A lone phenylalanine near the C-terminus stood out among the leucines and methionine of the helical binding site on the target, a bacterial metal-sensitive transcriptional regulator. The binder was a helical miniprotein of 93 residues.

Target sequence: MDESKKRILDRLNRIEGQVRGIRGMVEQERGCYDIVKQVAAVNGALRSLGLLVLEHHLSDCVSDTLEGRMQSEELKQRLMDLFGRLSS

Starting binder: MSKKALKKLIKELKKMRKQARKVLKKVEKRIKKGEDANLEAFAAEIKAEGVLDSVSSVADKIGTLPNSAPAQQYVKLLDQILTMAINELEKAQ

Backbone model:
């Protein structure tokens, strides 16, 4: 099994568990602060997953840039765009 | 791309990261002092130092945030992304 794919899927499995936990908290009528705190944790986990996916695809972006299929300015723009999407 | 162009790109990304890390140090100092207000003025101070356009945009976003903790997380994320890109590019040298 591809180690990078396995790491991504393992992170996704953990996030699925966290989301199920939030559902359980809602069903148990847990306090709003506890639920929002767990939502914030899931947001952080999703951001970390996005960085892991980016890490595994950066070599393709770099190769495209080195071989002229992507210009250096486009690479920089894509990095800042991904940063904006992951930080929002 | 030529080796010269690759070195230039790496240098440009490292300059951006250096400025981002300087911002991060300023945010961390604010947190230690308990300074959570007036992020618009803090952003203006960052921009006044003659930073790259990309870092100026980061400062603009920081100026919209409610306090220093989300500003710290925001800049840490940028540092992580730039470090990953620099590392991948350096493998090609």
């Amino acid at each position: 099994m591809d180690e990078s794919k396995k790491r991504i899927l393992d992170r996704l499995n953990r996030i699925e568990g966290q989301v199920r936990g939030i559902r359980g908290m809602v069903e148990q009528e847990r306090g709003c602060y506890d639920i929002v705190k767990q939502v914030a944790a899931v947001n952080g986990a999703l951001r970390s997953l996005g960085l892991l996916v980016l890490e595994h695809h950066l070599s393709d972006c770099v190769s495209d840039t080195l071989e002229g299929r992507m210009q250096s300015e486009e690479l920089k723009q894509r990095l800042m765009d991904l940063f904006g999407r992951l930080s929002s | 791309m030529s080796k010269k162009a690759l070195k230039k790109l790496i240098k440009e990304l490292k300059k951006m990261r250096k400025q981002a890390r300087k911002v991060l140090k300023k945010v961390e100092k604010r947190i230690k002092k308990g300074e959570d207000a007036n992020l618009e003025a803090f952003a203006a101070e960052i921009k006044a130092e003659g930073v790259l356009d990309s870092v100026s945009s980061v400062a603009d976003k920081i100026g919209t945030l409610p306090n220093s903790a989300p500003a710290q997380q925001y800049v840490k994320l940028l540092d992580q992304i730039l470090t990953m890109a620099i590392n991948e590019l350096e493998k090609a040298q």

All structures and outcomes described here came from computation, and none from experiment. At the start, binder helix 4 laid Y74, L77, L78 and I81 around target F83, then continued past target L58, V62 and L66. The binder's N-terminus and helix 1 also met L66, along with target S72, K76 and L79. Each variant was built on and compared with the best design so far, called the parent. All mutations were in the binder.

## L9A+E88R

Predicted affinity fell sharply with L9A+E88R. In the parent, L9 of helix 1 rested against target S72 and K76, and E88 of helix 4 against target L58. The variant could not be placed reliably on the target, leaving no new contacts to interpret. Alanine may have removed useful packing, but either mutation could have been responsible, and neither was kept.

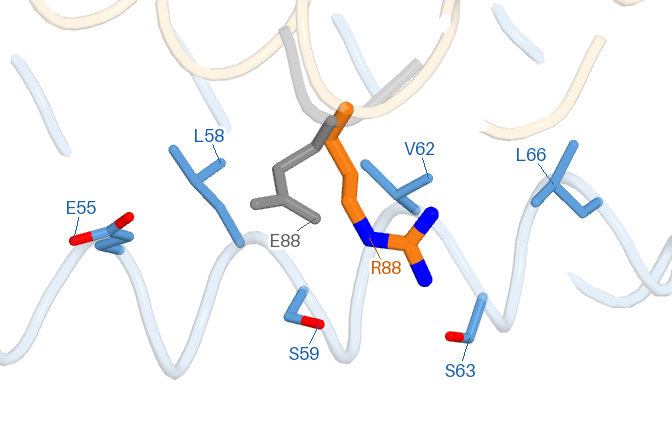
E88R beside target E55, L58, S59 and V62, with the old side chain in gray, the new one in orange and target residues in blue. These views use one predicted model apiece and draw its polar contacts as dashes; the text follows the consensus of the predictions, so the two can differ.

## L9I

L9I was strongly disfavored by the calculation and was discarded. Again, no trustworthy model of the complex emerged. Isoleucine matches leucine in size and hydrophobicity but branches closer to the backbone, which suggested that side-chain shape or helix preference mattered beside target S72 and K76.

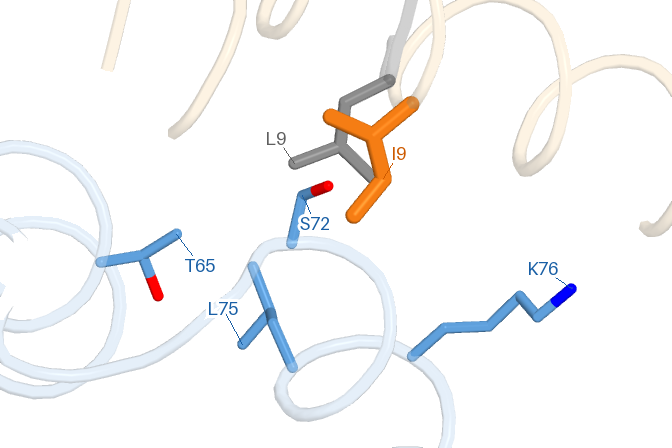
L9I with target T65, S72, L75 and K76.

## S54Q

S54Q left computed binding about the same. The loop serine had touched target M80, whereas the longer glutamine found no lasting partner. Elsewhere, binder A85 replaced E88 against target L58, and binder I81 lost target L51. The serine's contact appeared to contribute little, and the parent was retained.

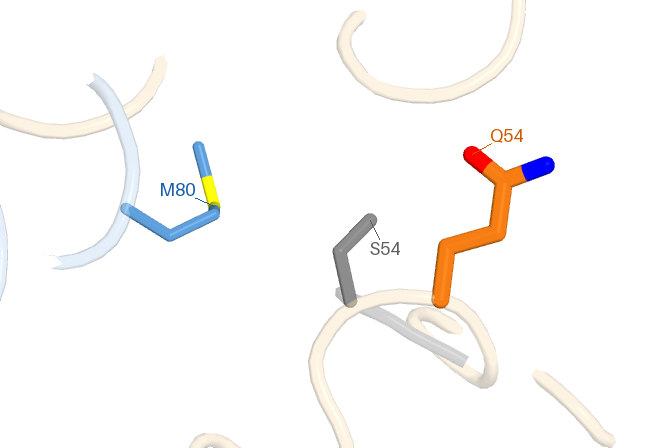
S54Q next to target M80.

## V55L+P70E

With V55L+P70E, predicted affinity increased, and the variant became the parent. Loop residue V55 had made no stable contact, but leucine reached target M80, while binder S54 let go of it. A longer nonpolar side chain was a plausible match for methionine. Position 70 in helix 4 had no consistent partner before or after, though replacing proline may have helped the helix. The two contributions were not separated.

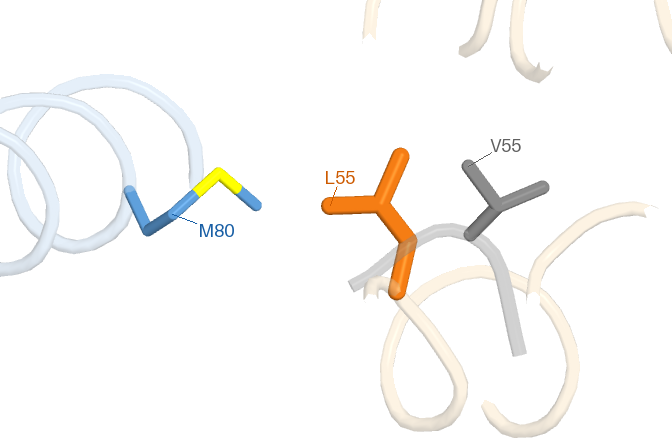
V55L next to target M80.

## L77I

Predicted affinity hardly moved with L77I, so leucine stayed. L77 in helix 4 had spanned target R47, L51, F83, L86 and S87. Isoleucine held F83, L86 and S87 but gave up the others, and binder M84 lost target L54. Nonpolar packing against the target's last helix seemed to be enough at this position.

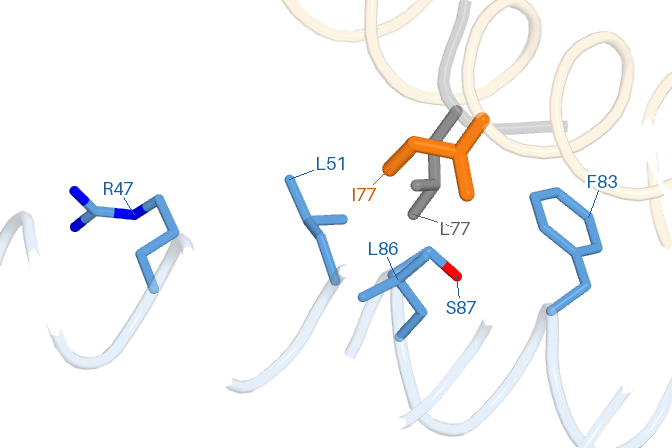
L77I among target R47, L51, F83, L86 and S87.

## E88K

E88K was predicted to stabilize the complex and was carried forward. Glutamate had lain against target L58 and V62. Lysine preserved that packing, formed a salt bridge with target E55, and both touched and hydrogen-bonded to target S59. Its hydrocarbon stem and positive tip probably suited a nonpolar patch with an acidic edge. Binder Q80 also gained a hydrogen bond to target S48, and binder I81 reached target L82, although I81 and M84 no longer met target L54.

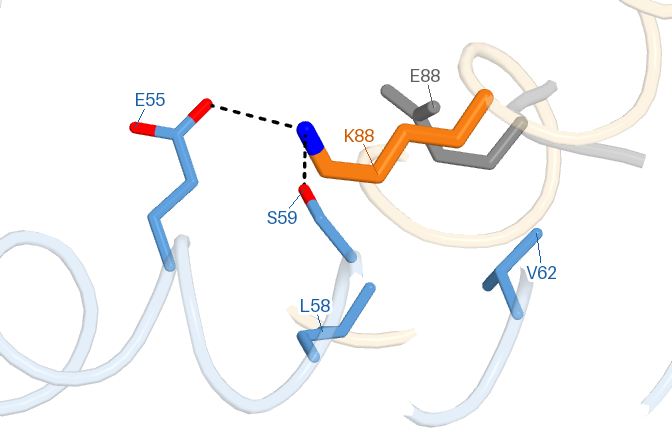
E88K with target E55, L58, S59 and V62.

## K88E+A92S

Computed binding went down steeply for K88E+A92S, and the parent stood. Restoring glutamate removed the salt bridge to target E55 and the hydrogen bond to target S59, and the bond from binder Q80 to target S48 also disappeared. Near the end of helix 4, S92 still touched target L66, but brought a hydroxyl to a nonpolar neighbor. The charge reversal probably explained part of the drop, and serine may have added to it.

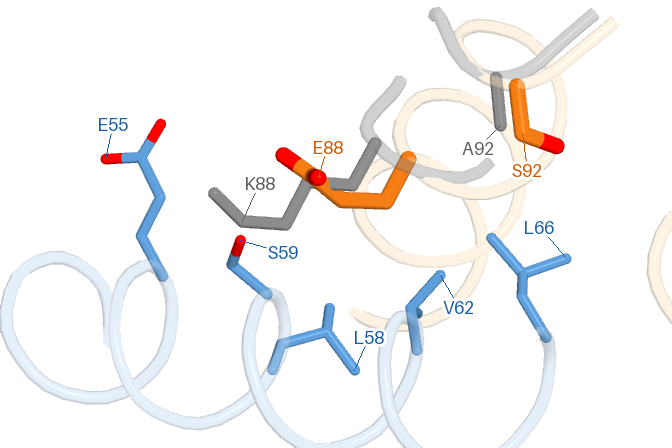
K88E+A92S along target E55, L58, S59, V62 and L66.

## A85V+K88P

A85V+K88P made no appreciable difference to predicted affinity and was not adopted. Proline kept only target V62 from the lysine's partners. A85 had touched just target L79, and valine extended that to target L58 and V62. Binder V58 and K61 also picked up target F83 and the backbone of L86, respectively. These gains may have offset the lost salt bridge and the usual cost of proline in a helix.

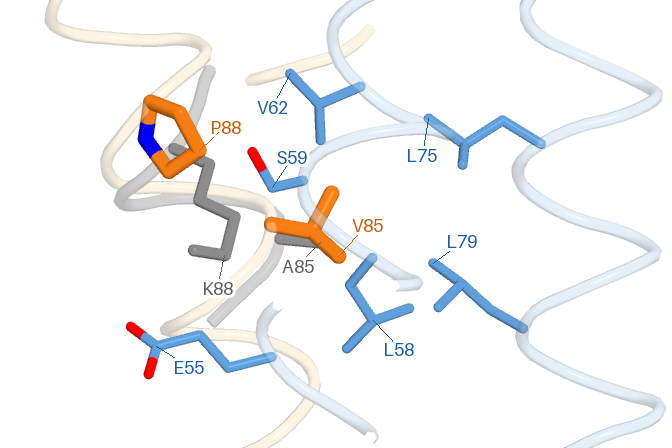
A85V+K88P facing target E55, L58, S59, V62, L75 and L79.

## D36L+A69E

The calculation favored D36L+A69E, which became the new parent. Neither original residue had engaged the target consistently. Now loop residue L36 leaned on target Y33, and E69 of helix 4 on target K37, extending the interface. Leucine suits an aromatic neighbor and glutamate a basic one, although no salt bridge was seen. Either mutation, or both, could have supplied the gain.

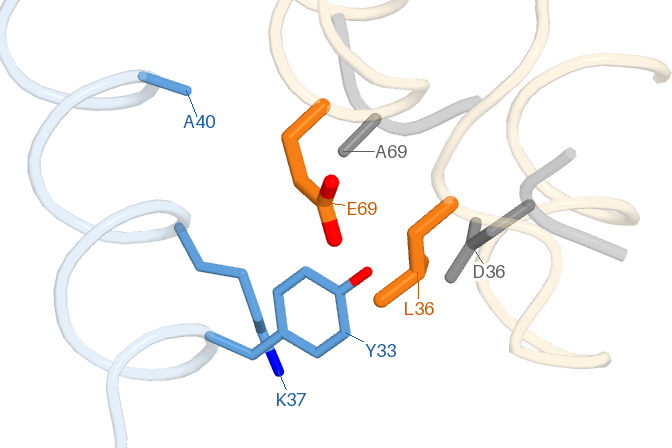
D36L+A69E near target Y33, K37 and A40.

## E70K+L77K

E70K+L77K was predicted to destabilize the complex severely and was dropped. In this parent, binder E70 touched target A40, hydrogen-bonded to N43 and formed a salt bridge with R47. K70 did none of this, and K77 retained only target F83 from the leucine's broad footprint. Both mutations put positive charge near target R47, and one placed it in a largely nonpolar patch, so each was a plausible cause.

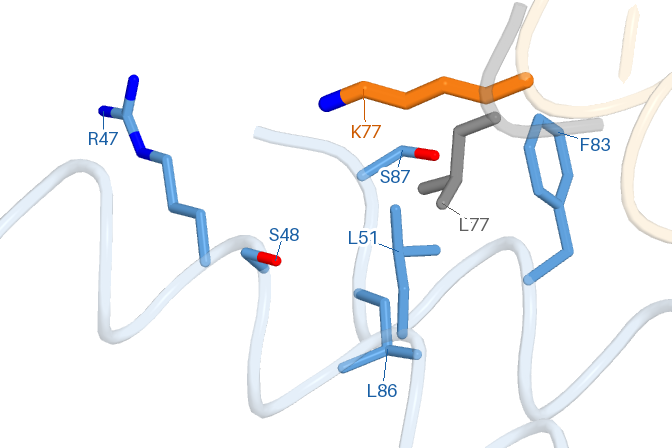
L77K among target R47, S48, L51, F83, L86 and S87.

## V27I+N38G

A large decrease in predicted affinity followed V27I+N38G, and the parent was kept. Neither position 27 in helix 1 nor loop position 38 had a regular target partner in either design. Even so, binder E69 lost target K37, and binder E70 lost target A40 and its hydrogen bond to N43. Direct contacts did not explain this, though an effect on the binder's fold was possible.

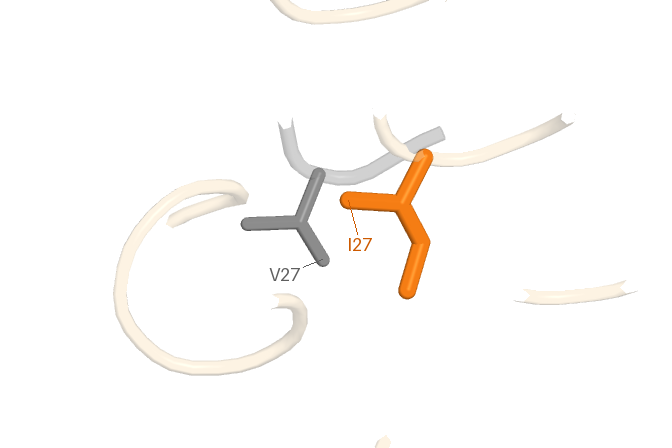
V27I, with no target residue near enough to be drawn.

## E35K

Computed binding was essentially unchanged by E35K, which was not retained. Neither glutamate nor lysine at this loop position held on to the target, so the charge reversal apparently had little to act on.

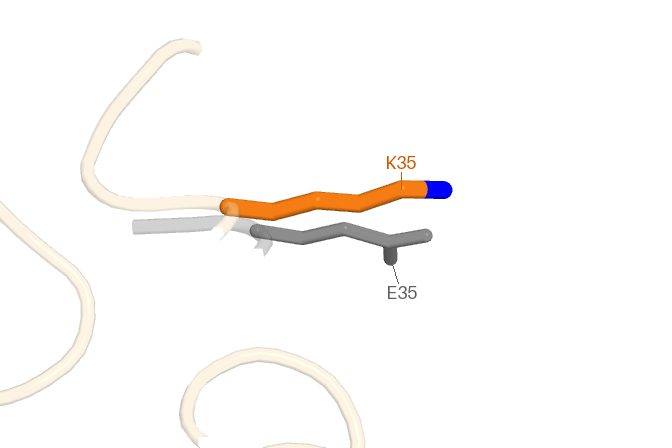
E35K, with no target residue within drawing range.

## E69R+M84L

Predicted affinity decreased with E69R+M84L, leaving the parent in place. R69 still touched target K37 but now set two positive charges close together. In helix 4, L84 kept the methionine's contacts with target L51 and L58 while losing target E55. Repulsion and the shorter reach of leucine could both have contributed, and a new contact between binder M16 and target M80 did not compensate.

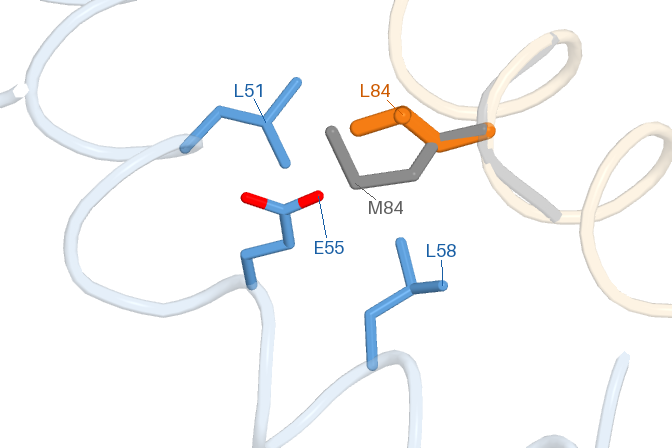
M84L with target L51, E55 and L58.

## M1F+A85L

M1F+A85L was heavily disfavored by the calculation and was set aside. Phenylalanine still lay against target T65 and L66, but the backbone hydrogen bond between binder residue 1 and L66 was gone. L85 added target L75 to the alanine's contact with L79, while binder L13, E69 and E70 lost target L79, K37 and A40, respectively. Extra bulk at either position may have shifted how the binder sat.

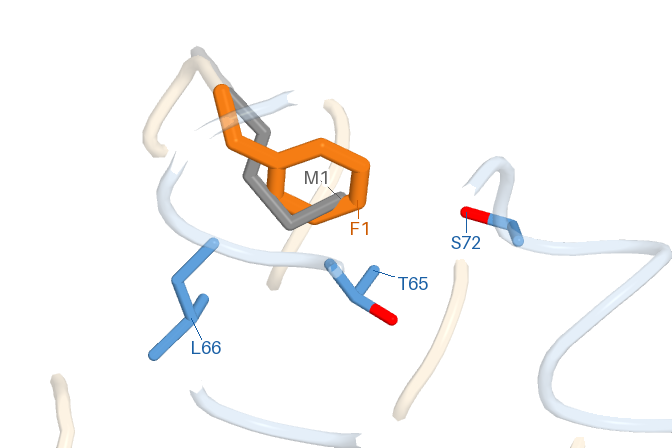
M1F beside target T65, L66 and S72.

## M1F+V58P

For M1F+V58P, computed binding went far down, and neither mutation was kept. F1 again lacked the backbone hydrogen bond to target L66. V58 in helix 3 had only grazed target M80 and F83, and proline settled against M80 alone. Binder E69 and E70 lost contacts with target K37, A40 and N43. Proline may have distorted its helix, but its effect could not be separated from that of M1F.

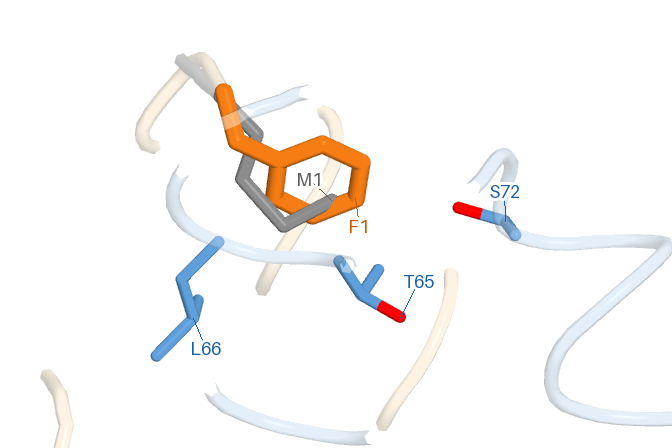
M1F in this variant, with target T65, L66 and S72.

## Y74V

Predicted affinity rose with Y74V, and this variant became the parent. Valine in helix 4 touched target F83 and S87, just as tyrosine had. The gains appeared in binder helix 3, where V58 now rested on target F83, and K61 met target S87 and hydrogen-bonded to its backbone. Removing the large ring probably made room for these neighbors to approach the target's C-terminal end.

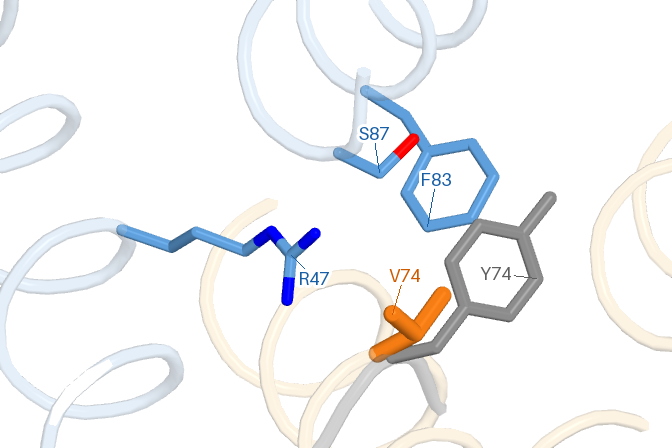
Y74V with target R47, F83 and S87.

## L36E+L89P

L36E+L89P brought a steep fall in predicted affinity and was rejected. In the parent, L36 covered target Y33, and L89 of helix 4 covered target V62 and L66. No dependable placement was found for the variant. Charge in place of the loop leucine, or a helix-breaking proline in place of the other, could have been responsible.

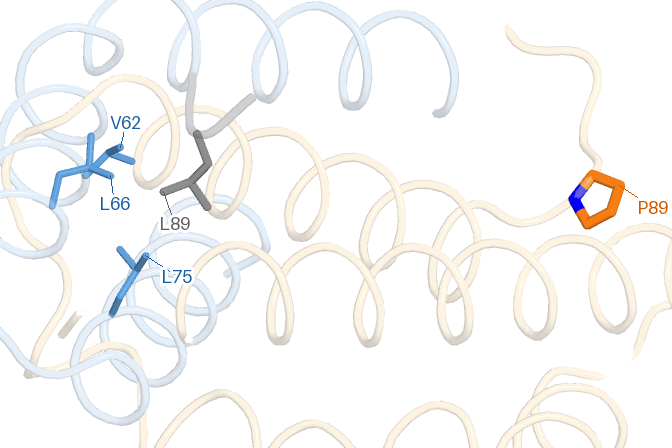
L89P laid onto the parent's pose, near target V62, L66 and L75.

## L36R+Q80R

The pair L36R+Q80R was predicted to destabilize the complex greatly, so the parent remained. Neither arginine found a lasting partner, which cost both the packing on target Y33 and the hydrogen bond from helix 4 to target S48. Binder E70 also came away from target A40 and N43. Long cationic side chains seemed poorly suited to at least one of these positions.

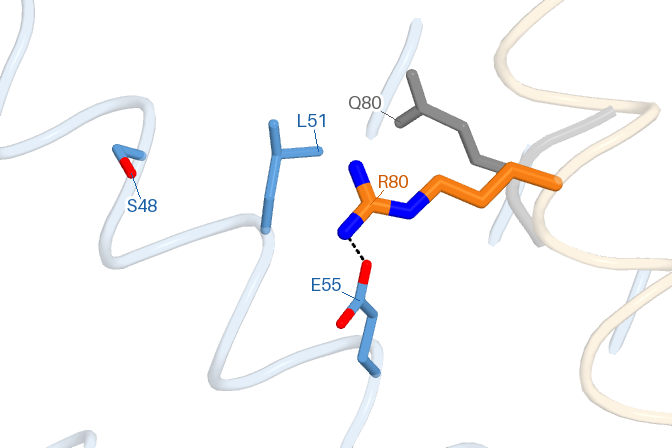
Q80R near target S48, L51 and E55.

## A85L

On its own, A85L sharply decreased predicted affinity and was not kept. Leucine again reached target L75 as well as L79, while binder L13 lost L79. Farther away, binder L36 lost target Y33 and binder E70 lost target A40. The larger side chain probably acted as a wedge in a close fit. It could therefore have accounted for the M1F+A85L result without any help from M1F.

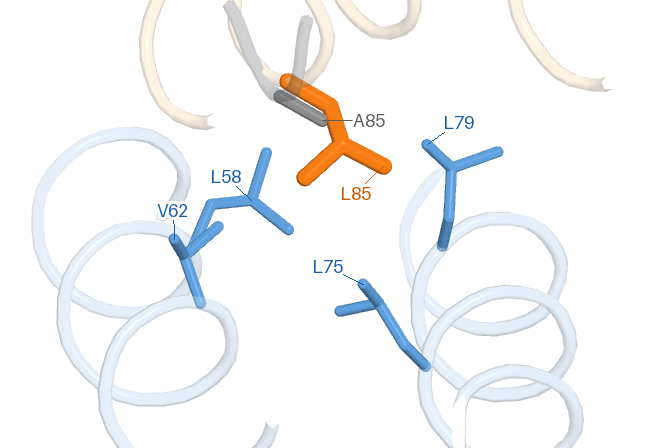
A85L among target L58, V62, L75 and L79.

## The best design

The best design was the Y74V variant, which carried D36L+V55L+A69E+P70E+Y74V+E88K. Its predicted affinity was far higher than that of the starting binder.

Final binder: MSKKALKKLIKELKKMRKQARKVLKKVEKRIKKGELANLEAFAAEIKAEGVLDSLSSVADKIGTLPNSEEAQQVVKLLDQILTMAINKLEKAQ

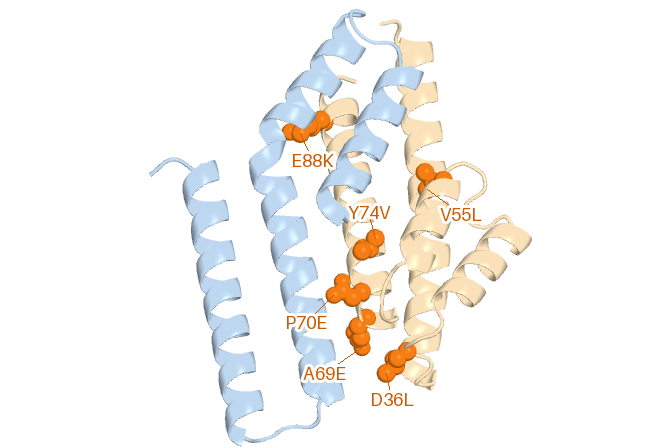
The final complex, with the target in pale blue, the binder in pale orange and side chains that differ from the start as orange spheres.

## What the target wanted

The predictions favored a nonpolar face on binder helix 4, with V74, L77, L78 and I81 around target F83, and M84, A85, L89 and A92 continuing toward target L66. Fit appeared to count for more than bulk. Valine was preferred to tyrosine at binder position 74, and leucine or isoleucine served at 77. Position 85 was best kept small: leucine was strongly disfavored, while valine was tolerated alongside K88P.

Around this core, the favored designs matched the target's charges. Binder K88 opposite target E55 had the clearest support. Glutamates at 69 and 70, facing target K37 and R47, arrived in paired mutations, as did the loop leucines at 36 and 55 on target Y33 and M80. The best design also kept binder L9, the M1 backbone bond to target L66 and the Q80 bond to target S48.

The calculation argued directly against L9I and A85L. On the less certain evidence of paired mutations, it also discouraged positive charge at binder positions 69, 70, 77 and 80, either charge at 36, phenylalanine at 1, proline at 58 or 89, and V27I+N38G away from the contact surface.